VapC is a bacterial ribonuclease, the toxin of VapBC toxin–antitoxin systems. The site addressed here was mostly helical, combining a nonpolar patch with neighbouring polar and charged side chains.

Target sequence: MRALLDVNVLIALMDAGHAHHQIAMNWLDKNLSSGWASCPITQNGCIRIMSQPSYPGALPVAHVAERLAEASESVEHEFWPDSISLLDSGVFNWSSMLGHRQVTDIYLLTLALQHQARFVTLDRRITIDSVKGATAEQLIYLHG

Starting antibody Fv: VH: EVKLVESGGDLVKPGGSLKLSCAASGFTISDYQMSWVRQTPDKRLEWVATIMRIFSYIYYPDSVKGRFTISRDNAKNTLYLQIDSLKSEDTAIYFCARYNSDDGDVYWGQGTSVTVSS VL: DIVMTQSPATLSVTPGDRVSLSCRASQTIDNDLHWYQQKSHESPRLLIKFASTLESGIPSRFSGSGSGSDFTLSINSVEPEDVGVYYCQNVLLLPFTFGGGTKLEIK

Predicted complex (target, then binder):
Amino acid sequence: MRALLDVNVLIALMDAGHAHHQIAMNWLDKNLSSGWASCPITQNGCIRIMSQPSYPGALPVAHVAERLAEASESVEHEFWPDSISLLDSGVFNWSSMLGHRQVTDIYLLTLALQHQARFVTLDRRITIDSVKGATAEQLIYLHG
Amino acid sequence: EVKLVESGGDLVKPGGSLKLSCAASGFTISDYQMSWVRQTPDKRLEWVATIMRIFSYIYYPDSVKGRFTISRDNAKNTLYLQIDSLKSEDTAIYFCARYNSDDGDVYWGQGTSVTVSS
Amino acid sequence: DIVMTQSPATLSVTPGDRVSLSCRASQTIDNDLHWYQQKSHESPRLLIKFASTLESGIPSRFSGSGSGSDFTLSINSVEPEDVGVYYCQNVLLLPFTFGGGTKLEIK
């Protein structure tokens, strides 16, 4: 299954000094033949966060964008446009949602399900129960 | 047939520089994690540089960082190791190695000898 | 860095003996460990990958076991051609550090 990489995973991959850099890199390297994906939210999030003045070793916006563009040129990468509405009544189990910080993760997991793919994240707060029809195989937590 | 052929090893003086080459055939070098590993005279094996197949990330141990530079030329299907500010402890046989991330296989070249001596 | 410690440093055996070589990692590396054989004047040869998977073309008398931080390479009946130095390698995290080696020799 192809892997949609969460914002925090992309950041870990793009920043060699990141505490989870090697874990993310090793996971993607072992799973590269299955492919990976990005979407507008993950690209935007990676570029924005890594270029914030408060980010350790912050890079110019253009530099982050160029590096992410180079990474995305590989044959193993797919770009997925936005294709779902959070307001669609048949998609989400809002009553199981624990807080506002999971809203983006739930969207990304749903986008991965639509592509019959998996969502890969460093954040353990998301649960499979938040998205109807999701299986445990489709949500990967990177440990570390 | 997969082949890795190292060259460029020589006798050099401390403080000098050397560029090692690893010509690859039978596979595309950019599809693999490629490394340089050295074996010192006491038979210890030391990893000294890696270039990843994804994002072209480069890693060095602290002992050689700033002096060693790994690179590859995809058009020539060749891996390089530039060694600057050579020290006596850099005396070793230098191997290039291919790591297959899908199944864990490792393929080694035959090595090239570097001797640092005054 | 992950420190790989091999023991014994030298092992002298008679052909047909069963032998075990030990490798210990300074932290857990799950099963991300390779074993190599190096004969005189040759490059290292991969024997076992991921602690227990026998590499293609390697004789079945070789086997690997262990996980976490303690690993063993076993030869169930040593042959004269098995003389050489055996190395373990961490393949979990860079640097992919090696053990100091175990020299296997015939009495």

Antibody residues carry the prefix H: (heavy chain) or L: (light chain) and are numbered sequentially along each chain; unprefixed residues belong to the target. Nothing was measured, and all structures and outcomes came from a predictive model. Each step was made on the best design so far and compared with it.

## Step 1: H:S101A

H:S101A, in CDR-H3, came out level with the starting design in the prediction. Alanine still lay against D29 but lacked the serine's hydrogen bond to it, which suggested that this bond added little. The substitution was not kept.

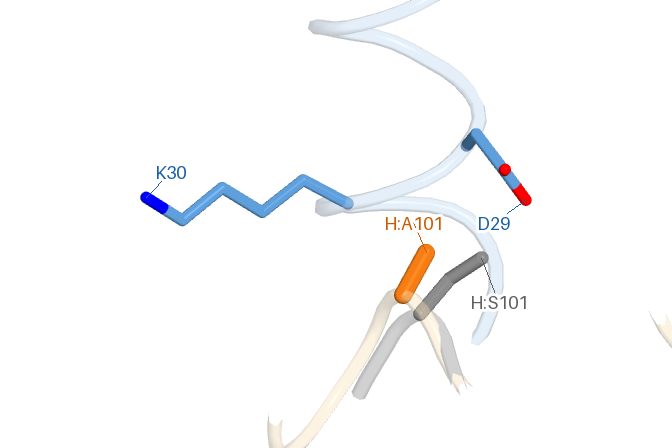
H:S101A beside D29 and K30, with the old side chain gray, the new one orange and target residues blue. Only one of the repeated predictions is pictured each time, with dashes for its possible hydrogen bonds; the text goes by what most predictions agree on, which may be fewer bonds.

## Step 2: H:F55G

H:F55G, in CDR-H2, fell far behind in the prediction. The phenyl ring had nestled among L13, M14, W36 and A71, and without it the antibody could not be placed reliably. The ring probably anchored the loop in this nonpolar patch.

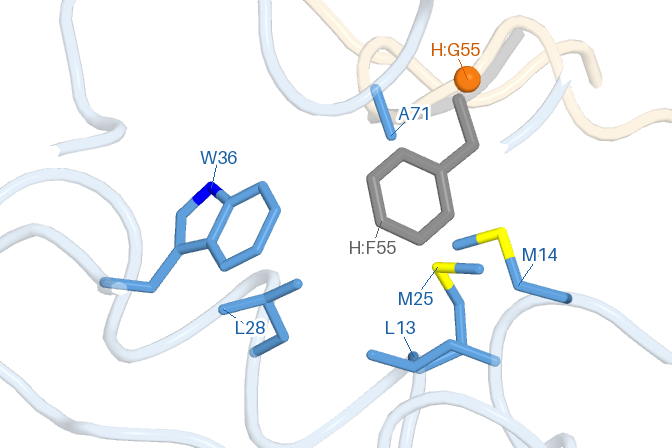
H:F55G with L13, M14, W36 and A71.

## Step 3: L:L94G

L:L94G, in CDR-L3, left the prediction about unchanged and was not adopted. The backbone hydrogen bond to Q22 disappeared, as did that from L:L92 to N26, so neither appeared decisive.

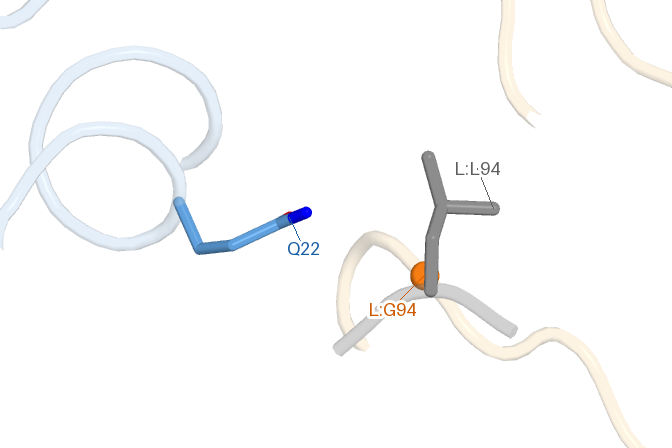
L:L94G next to Q22.

## Step 4: H:R53H

With H:R53H, in CDR-H2, the design came out behind. Arginine had formed a salt bridge with D29, hydrogen-bonded to its backbone and leaned on L32. The variant had no dependable modelled position, plausibly because histidine is shorter and mostly uncharged.

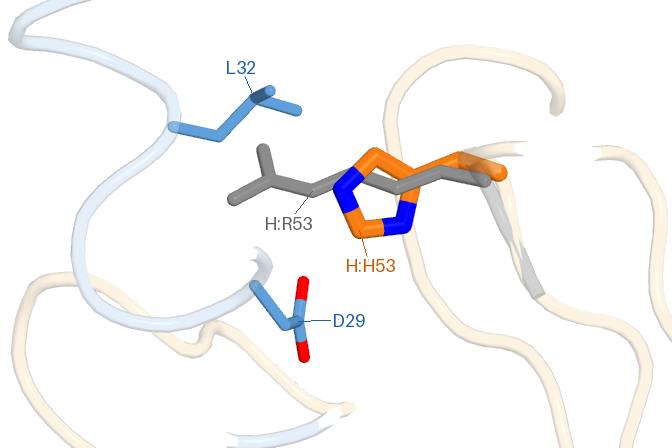
H:R53H near D29 and L32.

## Step 5: H:F55V + H:S101E

The prediction put H:F55V + H:S101E far behind and left the binding geometry uncertain. Valine may have been too small to replace the ring in the nonpolar patch, and glutamate may have been repelled by D29. Their effects could not be separated.

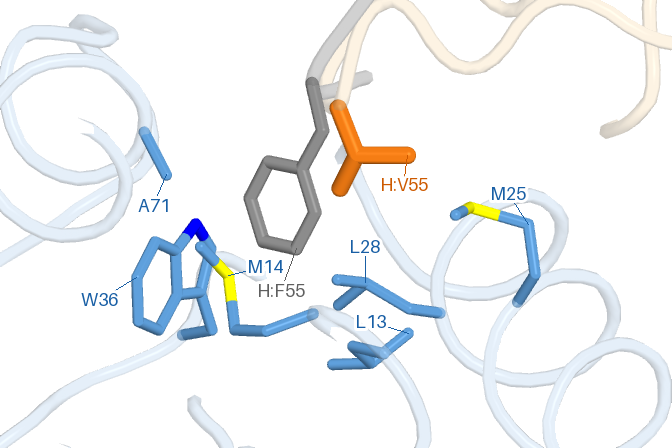
H:F55V, laid onto the earlier design's pose, with L13, M14, W36 and A71.

## Step 6: H:D102E

H:D102E, in CDR-H3, came out far ahead in the prediction. Aspartate had only grazed S33, whereas glutamate lay against K30 and S33 and hydrogen-bonded to the side chain and backbone of S33. An extra methylene apparently brought the same carboxylate within reach of its partners. This became the best design so far.

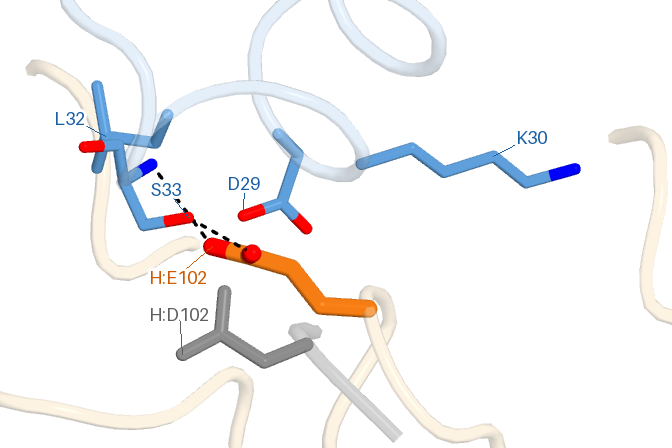
H:D102E with D29, K30, L32 and S33.

## Step 7: H:Y59F

H:Y59F, in CDR-H2, finished level and was set aside. Removing the hydroxyl cost the hydrogen bond to H21, but the ring stayed against H21 and also met M25, while H:S101 gained a hydrogen bond to the D29 backbone. The hydroxyl seemed dispensable.

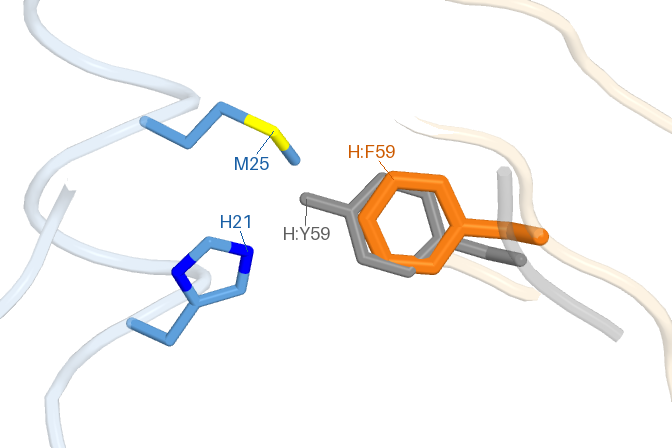
H:Y59F beside H21 and M25.

## Step 8: H:Y57F

H:Y57F, in the same loop, made no appreciable difference to the prediction. Hydrogen bonds to the backbone of L13 and M14 gave way to nonpolar contact with those residues and A16, perhaps an even trade. The ring remained on H21 and M25, although H:F55 lost touch with L28. Tyrosine was retained.

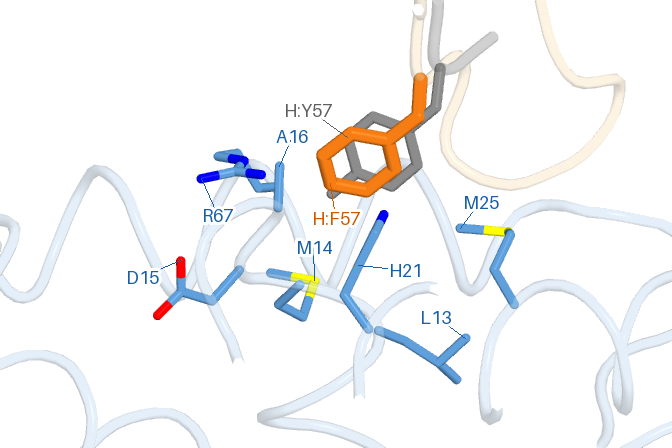
H:Y57F among L13, M14, A16, H21 and M25.

## Step 9: H:S101Y

H:S101Y left the design far behind in the prediction. Tyrosine gave up the hydrogen bond to D29 but touched N26 as well as D29 and K30. Elsewhere, H:R53 gained contact with D29, and H:Y57 with R67. Since alanine had shed the same bond harmlessly, bulk was the likelier problem, though the contacts did not reveal the penalty.

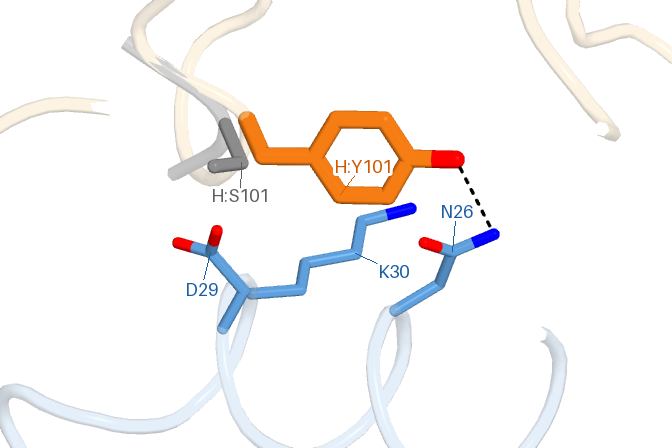
H:S101Y with N26, D29 and K30.

## Step 10: H:E102Y

H:E102Y came out behind the best design so far. Tyrosine merely brushed K30, the hydrogen bonds to S33 vanished, and the salt bridge from L:D32 to K30 was lost too. A flexible acid seemed to suit this polar spot better than a neutral ring.

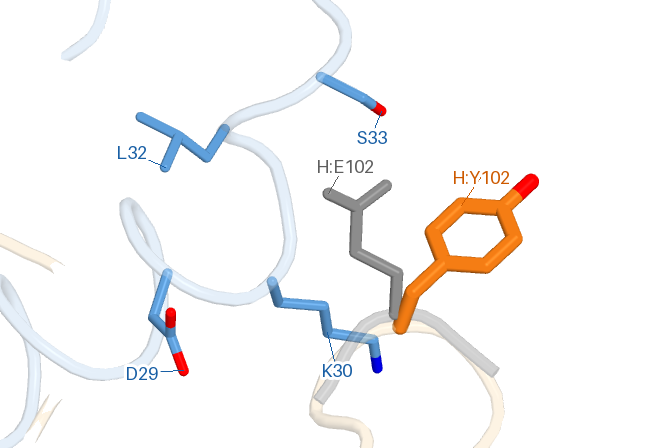
H:E102Y near K30 and S33.

## Step 11: H:S101A + L:F50Y

Together, H:S101A + L:F50Y came out ahead, and both were carried forward. Alanine stayed against D29 and K30 without the hydrogen bond to D29. In CDR-L2, tyrosine settled against K30, where phenylalanine had made no lasting target contact. Step 1 pointed to the tyrosine as the source of the gain, but that comparison used an earlier design, and L:F50Y was never tried alone.

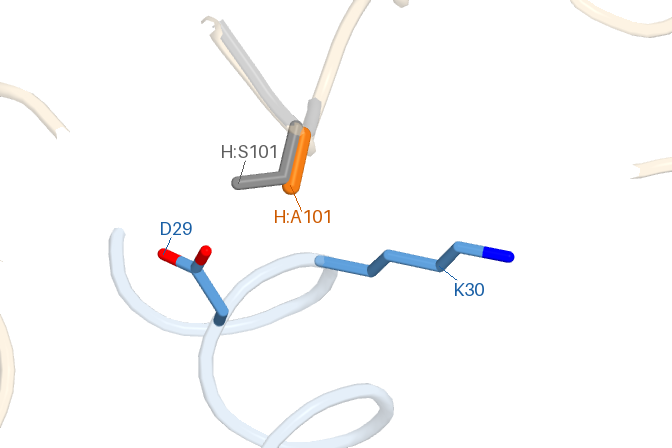
H:S101A beside D29 and K30.

## Step 12: H:Y57T

H:Y57T moved ahead in the prediction and became the best design so far. Tyrosine had hydrogen-bonded to the backbone of L13 and M14 and rested on H21, M25 and R67; threonine touched only M25. The contacts did not explain the gain, though a small β-branched residue may have suited the loop's shape.

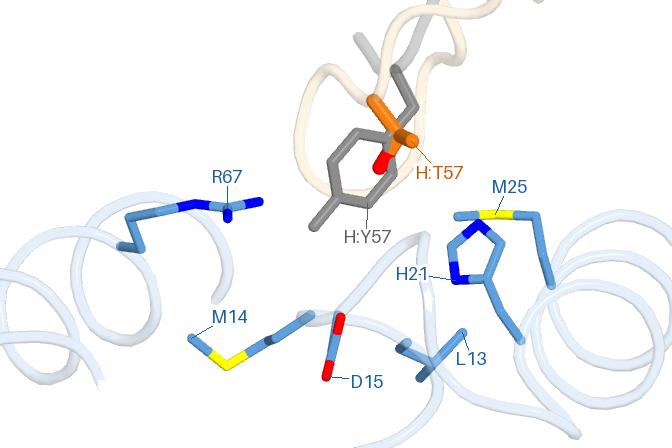
H:Y57T with L13, M14, H21, M25 and R67.

## Step 13: H:M52L + L:D32E

The pair H:M52L + L:D32E ended far behind. In CDR-H2, leucine kept methionine's contact with M25 but not with D29, and neighbouring H:R53 lost its bonds to D29, pairing with E76 instead. In CDR-L1, glutamate preserved the salt bridge to K30. Disruption around D29 was a plausible cause, although neither substitution was isolated.

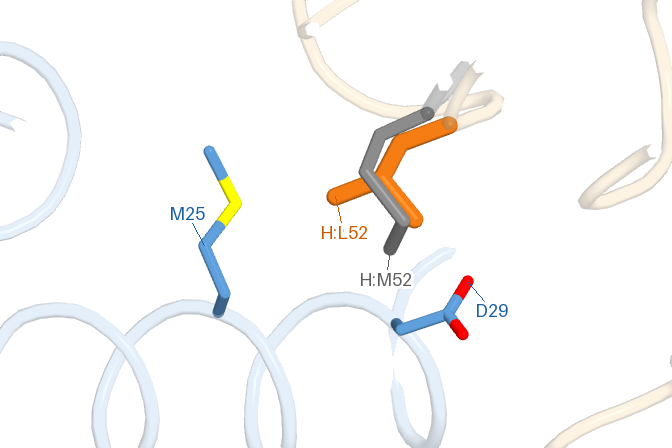
H:M52L next to M25 and D29.

## Step 14: H:R53F + H:A101S

H:R53F + H:A101S came out far behind in the prediction. Phenylalanine still met L32 but could make neither the salt bridge nor the hydrogen bond to D29; H:F55 also slipped off W36, and H:T57 off M25. Serine regained its own bond to D29. Steps 1 and 4 made loss of the arginine the likelier cause.

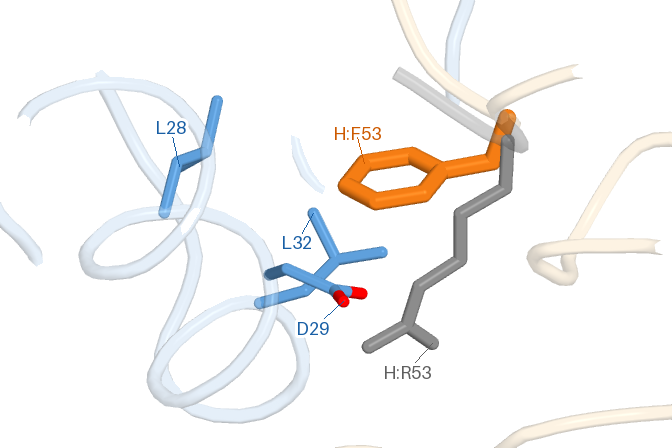
H:R53F with L28, D29 and L32.

## Step 15: H:T57I + H:A101Y

With H:T57I + H:A101Y, the design dropped far behind. Threonine had touched M25, and alanine D29 and K30, but the variant yielded no trustworthy complex to compare. Tyrosine at H:101 had already fared badly alone, so it probably contributed; the role of isoleucine remained unknown.

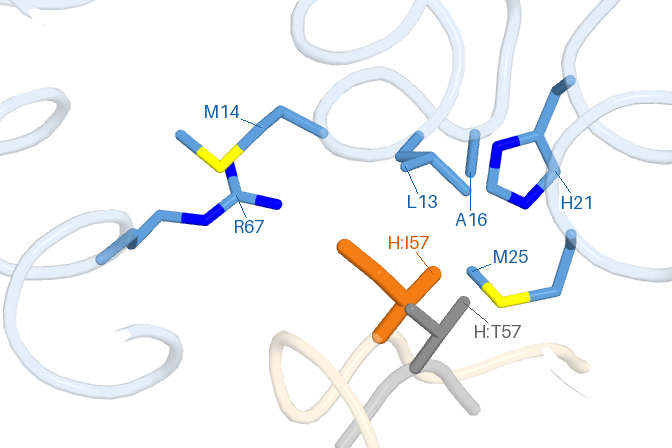
H:T57I near L13, M14, H21 and M25.

## Step 16: L:D32R

The charge reversal L:D32R trailed far behind in the prediction. It replaced the salt bridge to K30 with a positive charge close to that lysine, and H:A101 and L:Y50 both lost contact with K30. Repulsion probably unsettled this part of the interface.

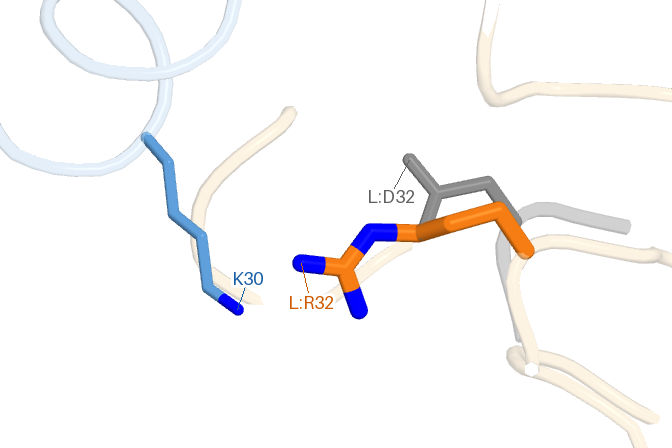
L:D32R beside K30.

## The final design

The best design overall came from step 12 and carried H:Y57T + H:S101A + H:D102E + L:F50Y. It came out far ahead of the start, with a confidently predicted interface.

Final sequences: VH: EVKLVESGGDLVKPGGSLKLSCAASGFTISDYQMSWVRQTPDKRLEWVATIMRIFSTIYYPDSVKGRFTISRDNAKNTLYLQIDSLKSEDTAIYFCARYNAEDGDVYWGQGTSVTVSS VL: DIVMTQSPATLSVTPGDRVSLSCRASQTIDNDLHWYQQKSHESPRLLIKYASTLESGIPSRFSGSGSGSDFTLSINSVEPEDVGVYYCQNVLLLPFTFGGGTKLEIK

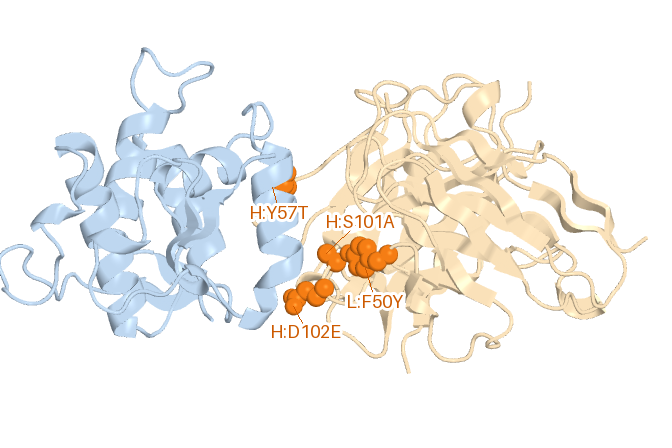
The whole final complex, with the target pale blue, the antibody pale orange and side chains that differ from the start as orange spheres.

The predictions favored a large nonpolar ring at H:55 for the patch formed by L13, M14, W36 and A71, supported by complementary charges: arginine at H:53 for D29 and an acid at L:32 for K30. At H:102 they favored glutamate, long enough to hydrogen-bond with S33. They also preferred a small residue at H:101, threonine over tyrosine at H:57 and, alongside H:A101, tyrosine at L:50 against K30. The H:Y59 hydroxyl and the L:L94 side chain mattered little.

The changes to avoid, by the same predictions, were shrinking H:F55, replacing H:R53 or drawing it away from D29, putting tyrosine at H:101 or H:102, and facing K30 with a positive charge.